Side-chain swaps in a minibinder directed against PilT

The target was the twitching motility protein PilT from Actinomycetes, possibly a single domain of it: MSTIVYDAGALVAAEDGEERMWAIHKRVLARGVAPVVPATVLAEVWRGGRRQHRLGQFVQSCEVEGFSAESARAAGVLLSVAPHGVVDASVVECALRRACPCVTGNRSHLVDLAGTHRINIIDI

The starting binder had 80 residues: MKLTRGERARARQRRMEQALKDAIDAYDEFVREHGSASPEIRRLVARIEFVVRHSSTDKGEIQAQALLLDLLEAIEREAQ

The two are predicted to dock like this:
Amino acid sequence: MSTIVYDAGALVAAEDGEERMWAIHKRVLARGVAPVVPATVLAEVWRGGRRQHRLGQFVQSCEVEGFSAESARAAGVLLSVAPHGVVDASVVECALRRACPCVTGNRSHLVDLAGTHRINIIDI
Amino acid sequence: MKLTRGERARARQRRMEQALKDAIDAYDEFVREHGSASPEIRRLVARIEFVVRHSSTDKGEIQAQALLLDLLEAIEREAQ
């Protein structure tokens, strides 16, 4: 049973308490798998203040995946075809490598980076 | 940033329509590759279509996205 990858928009929605994101998250957990948060995504949104308690609770139920040298090289190849950022590229790389969907608020960036590869998206 | 009620409703409708499009695309690809689709997969696509056509609420969107997730899981399971 494959997982699902969350991008920065998903974490922001969770931090903001958006019902749509929390409903998706609960459904994913009900499948018996932890959603994956690339470490680059966490770095983009985490600031460490007390205002992020809700985000902290959300992330505790996720798997935070480190950004390996192999994944960095693959993300770099994706960036060769689209002018987006490393964080978006790392999300696409993670979703493609894991053959799993991604939850994103920025579909167009991920589709651009995926190029000819198919990526399944749940919009938030 | 705070969207107006009209802007939120239009964005919700676009996301719901996209979910249906994604479901149909995934279904067509699965059938092209495997020749047919199980009753479960056909039912999930039909349910997504029904929700998208008959709901314009936050609850409807949540249901459509949940059904899309279920559909993608069923496709993955049956492709093995």

The site on the target combined a helical face, bearing Arg20, Ile24, Arg27 and Arg31, with a strand running from Ile121 to Asp123. Pro101, Arg107, Arg118, Asn120, Ile124 and the first residues of the chain lay around them. The binder met this arginine-rich surface with its first and third helices. Each step tested one swap on the best design so far, called the reference. All structures and binding effects described here came from computation, not experiment.

Step 1. The swap p.Asp25Glu, in the binder's first helix, was predicted to be neutral. Aspartate had only grazed the target's Arg118, and glutamate, with the same charge and a little more reach, did no more. The starting design remained the reference.

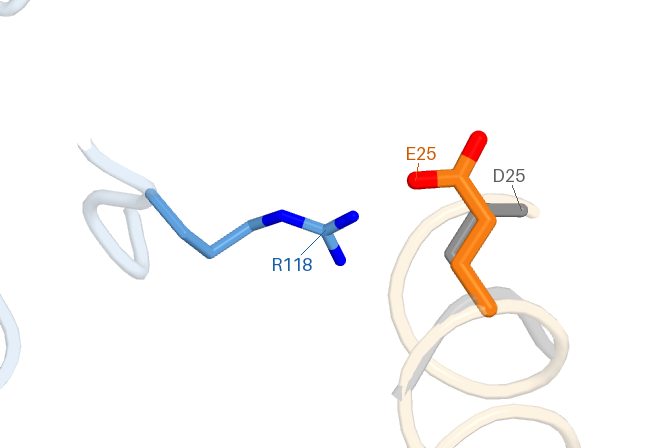
The p.Asp25Glu swap near target Arg118, with the old side chain in gray, the new one in orange and the target in blue, as in all the close-ups. Dashes in these pictures mark polar contacts in a single prediction; the discussion ignores those that don't recur across predictions.

Step 2. With p.Asp70Gly, in the third helix, the modelled interface deteriorated sharply. Aspartate had formed a salt bridge with the target's Arg27, whereas glycine merely brushed the target's Arg31. Losing the charge pair probably contributed, but glycine also tends to destabilize helices, and the two effects could not be separated. Asp70 was retained.

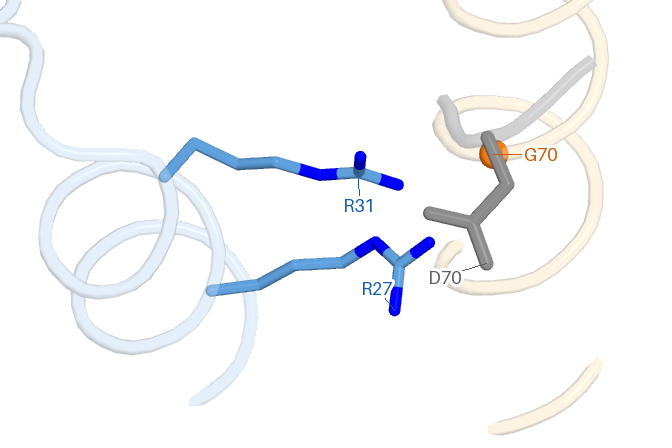
The p.Asp70Gly swap with target Arg27 and Arg31.

Step 3. Also in the third helix, p.Leu72Tyr was computed to be favorable. Leucine had rested against the target's Pro101 and Asn120. Tyrosine kept those partners, extended to Ile121 and Ile122, and made a hydrogen bond to the backbone of Ile121. A broad ring with a polar tip plausibly suited a strand offering both nonpolar side chains and an accessible backbone. Nearby, the binder's Leu69 gained contact with target Arg31, while its Leu68 left target Ile122. This variant became the reference.

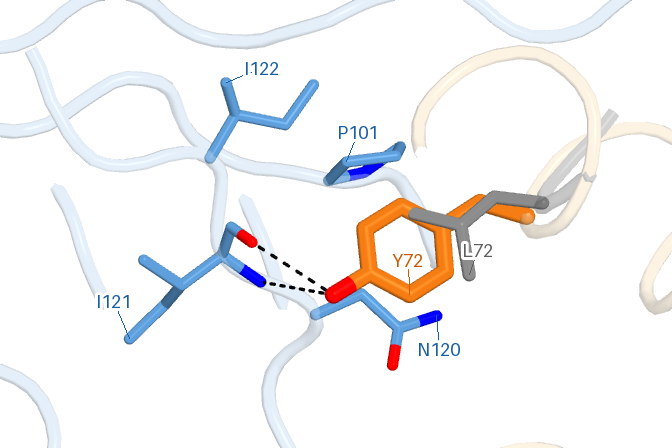
The p.Leu72Tyr swap with target Pro101, Asn120, Ile121 and Ile122.

Step 4. The swap p.Glu61Ser, earlier in the third helix, was inferior by the score. Glutamate had lain along the target's Arg20 and formed a salt bridge with it. Serine, short and uncharged, scarcely reached that arginine, which likely explained the decline. The binder's Leu68 also replaced its Leu69 against target Ile122. The swap was discarded.

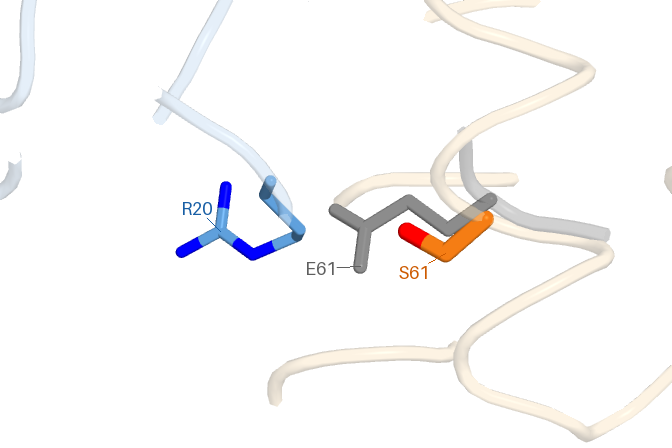
The p.Glu61Ser swap beside target Arg20.

Step 5. At the neighboring position, p.Ile62Val was predicted to be harmless, though no improvement. Isoleucine had contacted the target's Glu19, Arg20 and Ala23, and the smaller valine kept the latter two. The binder's Leu68 regained target Ile122, but its Glu61 lost close packing with target Arg20, and its Leu69 and Asp70 lost their respective packing and salt bridge with target Arg27. That this cost so little suggested that the missing bridge was not the whole explanation in step 2. Ile62 stayed.

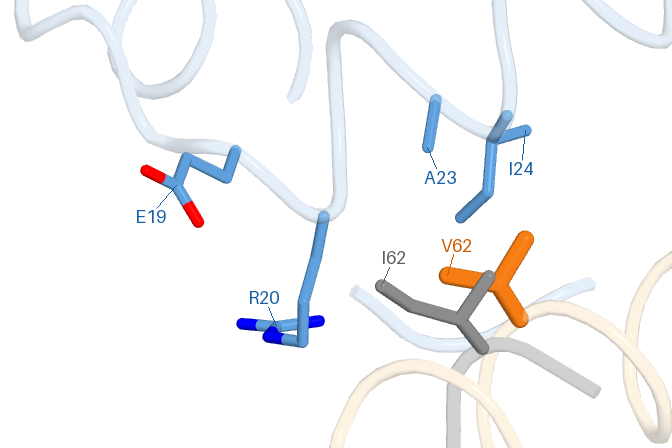
The p.Ile62Val swap with target Glu19, Arg20, Ala23 and Ile24.

Step 6. The score was essentially unmoved by p.Asp28Ala, in the first helix. Neither aspartate nor alanine made lasting contact with the target, so the lost charge had no evident partner to miss. The reference was unchanged.

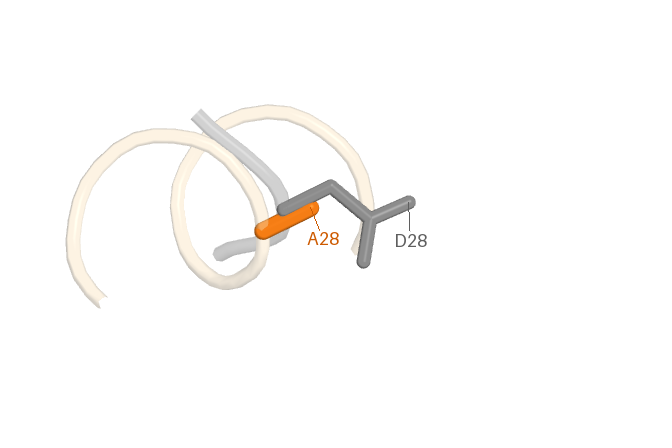
The p.Asp28Ala swap, with no target residue near enough to be drawn.

Step 7. The third-helix swap p.Glu73Lys was predicted to be strongly deleterious. Glutamate had leaned against the target's Arg31 and paired with its charge. The lysine variant could not be placed reliably on the target, so its contacts were unknown. Repulsion between lysine and that arginine was a reasonable inference, and the swap was dropped.

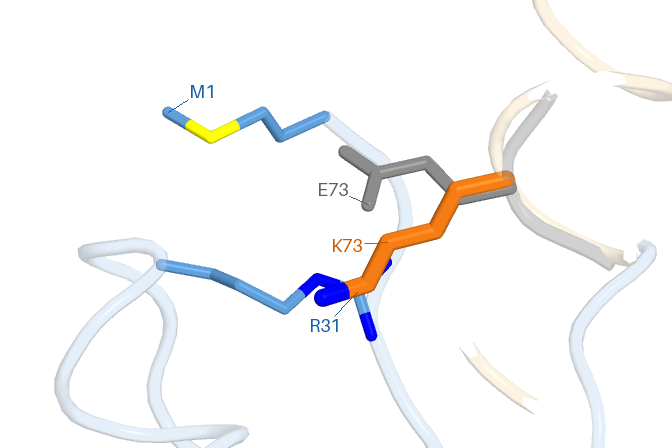
The p.Glu73Lys variant laid onto the earlier design's pose, with target Met1 and Arg31.

Step 8. At the same position, p.Glu73Asn was computed to be neutral. Asparagine still lay against the target's Arg31, without a salt bridge. The binder's Ile62 lost contact with target Ala23, and its Leu69 with target Arg31. Since the negative charge could be removed at little cost, the trouble with lysine more likely came from introducing a positive one. The reference kept Glu73.

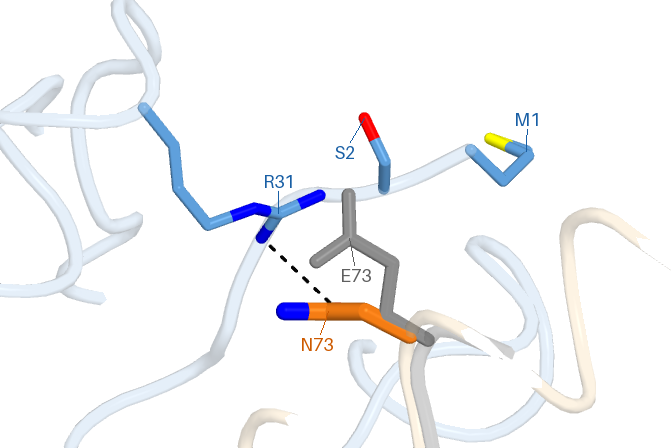
The p.Glu73Asn swap with target Met1, Ser2 and Arg31.

Step 9. The modelled interface improved with p.Gln65Asn, in the third helix. Glutamine had contacted the target's Ile122 and made a hydrogen bond to the backbone of Asp123. Asparagine, shorter by a methylene group, gave up that bond but nestled against both Ile24 and Ile122 of the target, and the binder's Leu68 returned to Ile122. A closer fit between the target's helix and strand appeared to outweigh the lost bond. The design carrying Asn65 and Tyr72 became the reference.

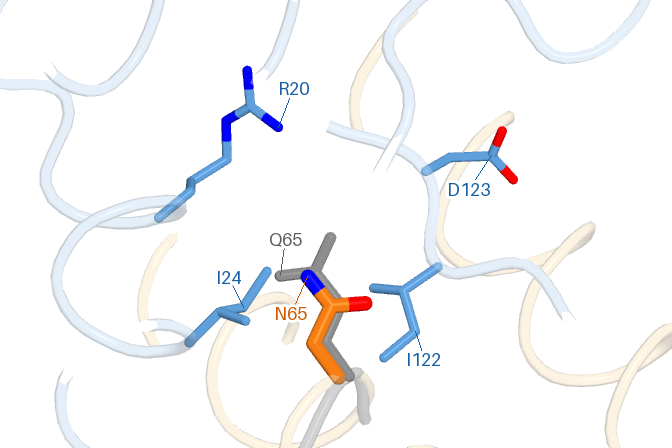
The p.Gln65Asn swap with target Arg20, Ile24, Ile122 and Asp123.

Step 10. A charge reversal in the second helix, p.Arg42Glu, was neither superior nor inferior by the score. Neither side chain engaged the target consistently. Making the binder more negative away from the interface thus brought no evident gain, despite the target's arginines, and Arg42 was kept.

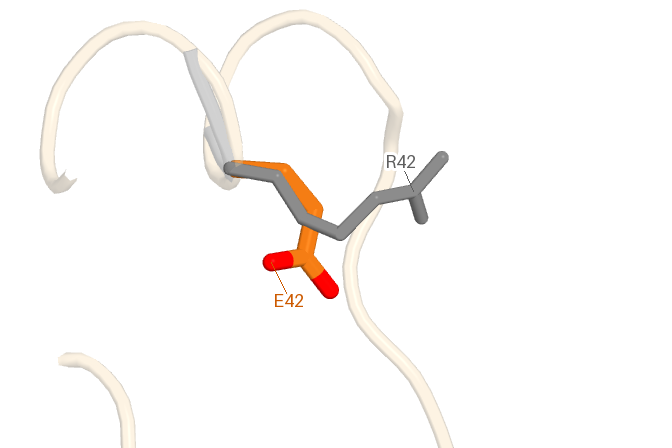
The p.Arg42Glu swap, with no target residue within drawing range.

Step 11. The swap p.Glu61Met was computed to be unfavorable. The salt bridge with the target's Arg20 disappeared, and methionine only skimmed that residue. A new contact between the binder's Glu73 and target Met1 did not compensate. Because both a small polar side chain and a long nonpolar one had fallen short here, negative charge seemed to be the useful property. Glu61 was retained.

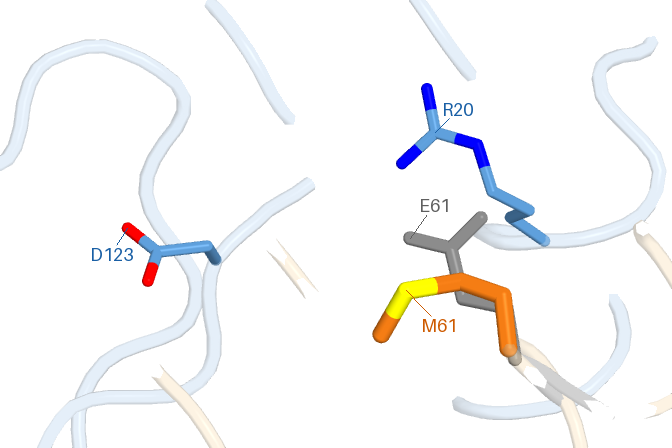
The p.Glu61Met swap with target Arg20 and Asp123.

Step 12. In the binder's first helix, p.Ile24Leu was predicted to be neutral. It exchanged one nonpolar side chain for its isomer, and neither had a persistent partner on the target. The swap was not carried forward.

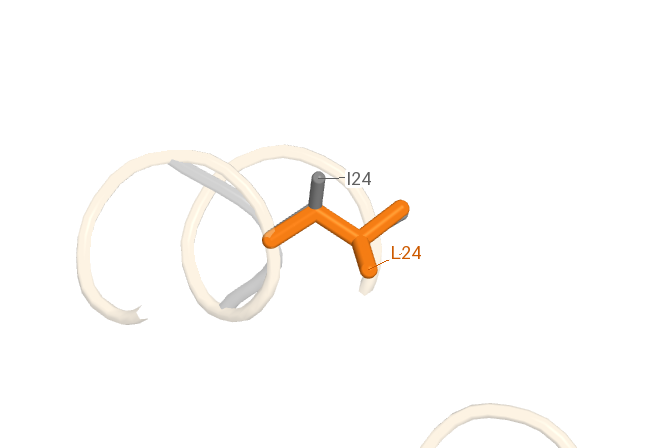
The binder's p.Ile24Leu swap, with no target residue close enough to appear.

Step 13. The modelled interface was about as good after p.Asp22Gly, also in the first helix. Aspartate had formed a salt bridge with the target's Arg107 while sitting near the like charge of target Asp123. Glycine had no stable contact with either. The lost attraction and the relieved repulsion may have offset each other, or both may have been weak. Asp22 stayed.

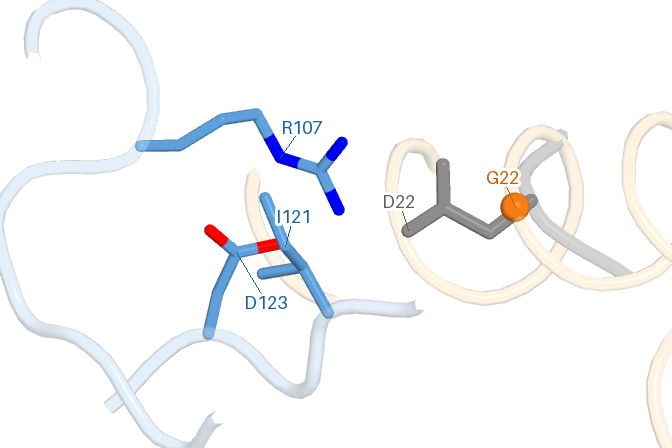
The p.Asp22Gly swap with target Arg107, Ile121 and Asp123.

Step 14. Near the end of the third helix, p.Glu76Asp was computed to make no real difference. Glutamate had hydrogen-bonded to the target's Ser2 in the starting design, but in the current reference it only grazed Met1, Ser2 and Ala99. Aspartate lightly touched Ser2 alone. Shortening the side chain apparently had little to disturb, and the reference stood.

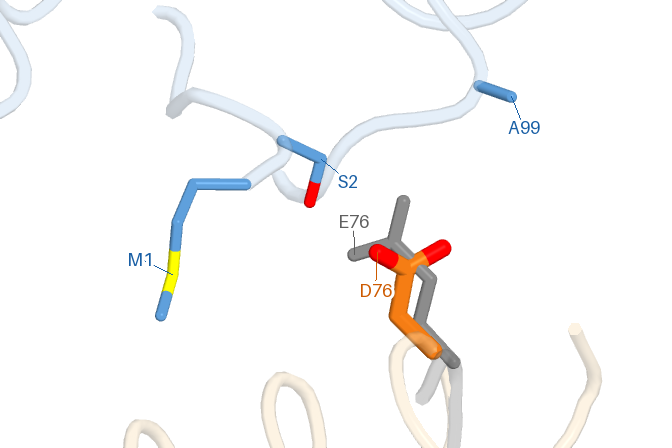
The p.Glu76Asp swap with target Met1, Ser2 and Ala99.

Step 15. The swap p.Asp25Glu, now made alongside Asn65 and Tyr72, was again predicted to be neutral. As in step 1, both acids remained at the fringe of the target's Arg118, and the extra length produced no salt bridge. Asp25 was kept.

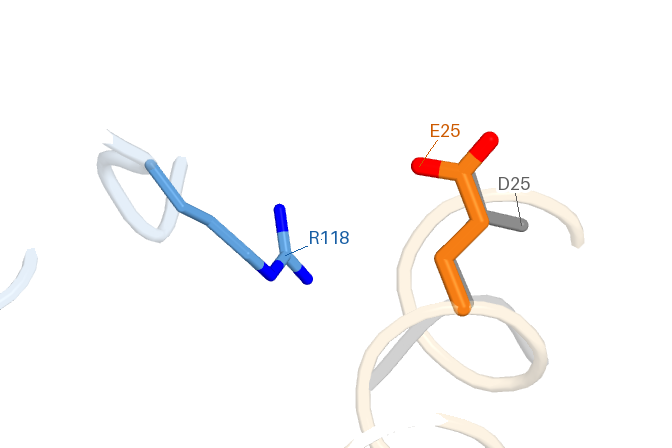
The p.Asp25Glu swap in the later reference, near target Arg118.

Step 16. The reversion p.Tyr72Leu was predicted to be harmful. Leucine held on to the target's Pro101 and Asn120 but lost Ile121 and Ile122, together with the backbone hydrogen bond, while the binder's Glu73 picked up target Met1. This mirrored step 3 and showed that tyrosine kept its computed advantage with Asn65 present, although the shares of ring and hydrogen bond remained unresolved. Tyr72 was retained.

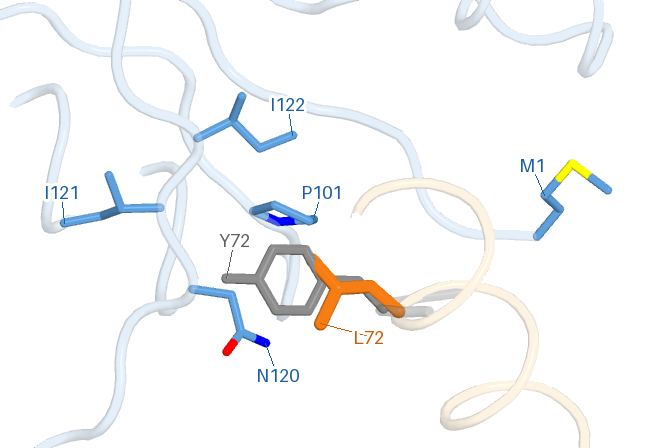
The p.Tyr72Leu swap with target Met1, Pro101, Asn120, Ile121 and Ile122.

Step 17. The swap p.Asn65Arg was far inferior by the score. Arginine preserved asparagine's contacts with the target's Ile24 and Ile122, added Ile124 and hydrogen-bonded to the backbone of Asp123, and the binder's Leu69 reached target Ile24. However, it brought a positive charge close to target Arg20, and the salt bridge from the binder's Glu61 to that residue was lost. The electrostatic cost probably overwhelmed the added contacts, so Asn65 stayed.

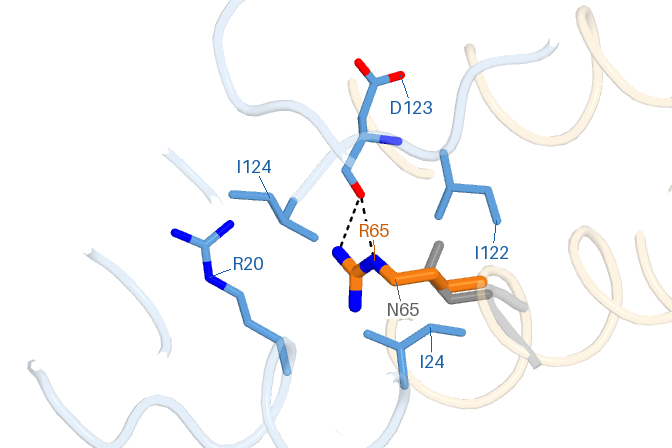
The p.Asn65Arg swap with target Arg20, Ile24, Ile122, Asp123 and Ile124.

Step 18. In the first helix, p.Arg15Gln was predicted to be deleterious. Arginine had lain against the target's Asp123 and Ile124, despite the nearby like charge of target Arg20. Glutamine replaced that repulsion with a hydrogen bond to Arg20 and still met Asp123, but lost Ile124. Arginine's reach, or its charge beside an acidic residue, may have mattered more than the repulsion, though the contacts did not settle this. The swap was rejected.

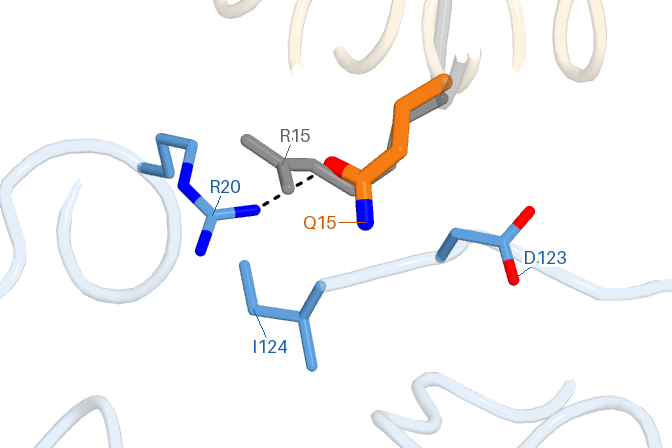
The p.Arg15Gln swap with target Arg20, Asp123 and Ile124.

The best design overall was the reference established at step 9, p.Gln65Asn/p.Leu72Tyr. It was far superior to the start by the score, and its interface was predicted with confidence.

Its sequence was: MKLTRGERARARQRRMEQALKDAIDAYDEFVREHGSASPEIRRLVARIEFVVRHSSTDKGEIQANALLLDLYEAIEREAQ

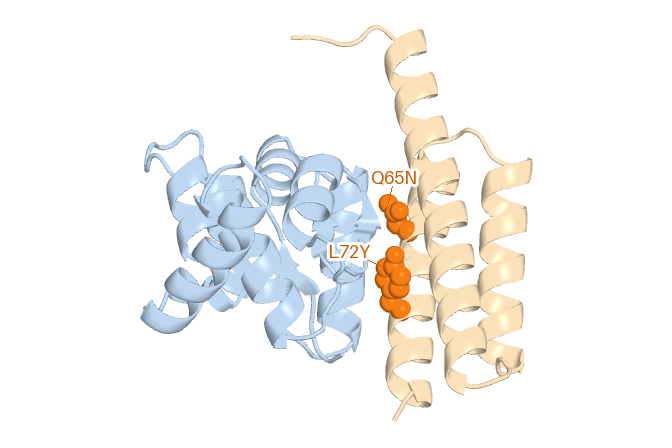
The whole final complex, with the target in pale blue, the binder in pale orange and the side chains that differ from the start as orange spheres.

Taken together, the predictions favored an interface carried mainly by the binder's third helix. At position 72 they preferred tyrosine, which covered the target from Pro101 to Ile122 and bonded to the strand backbone. At position 65 they preferred a compact, uncharged asparagine against the target's Ile24 and Ile122. Position 61 called for an acid facing target Arg20, and position 70 did much better with aspartate opposite target Arg27 than with glycine. Position 73 accepted glutamate or asparagine beside target Arg31, and position 62 accepted either isoleucine or valine. The binder's Ala66, Leu68 and Leu69 completed this face but were never varied. In the first helix, arginine was preferred to glutamine at position 15, against the target's Asp123 and Ile124, whereas the swaps at binder positions 22, 24, 25, 28, 42 and 76 mattered little.

The changes to avoid, according to the predictions, were a positive charge at binder position 65 or 73, glycine at 70, loss of the acid at 61, and a retreat to leucine at 72 or glutamine at 15. More contacts did not in themselves make a better design. The models favored a close fit to the target's strand, with acidic or neutral side chains on the third helix facing its arginines.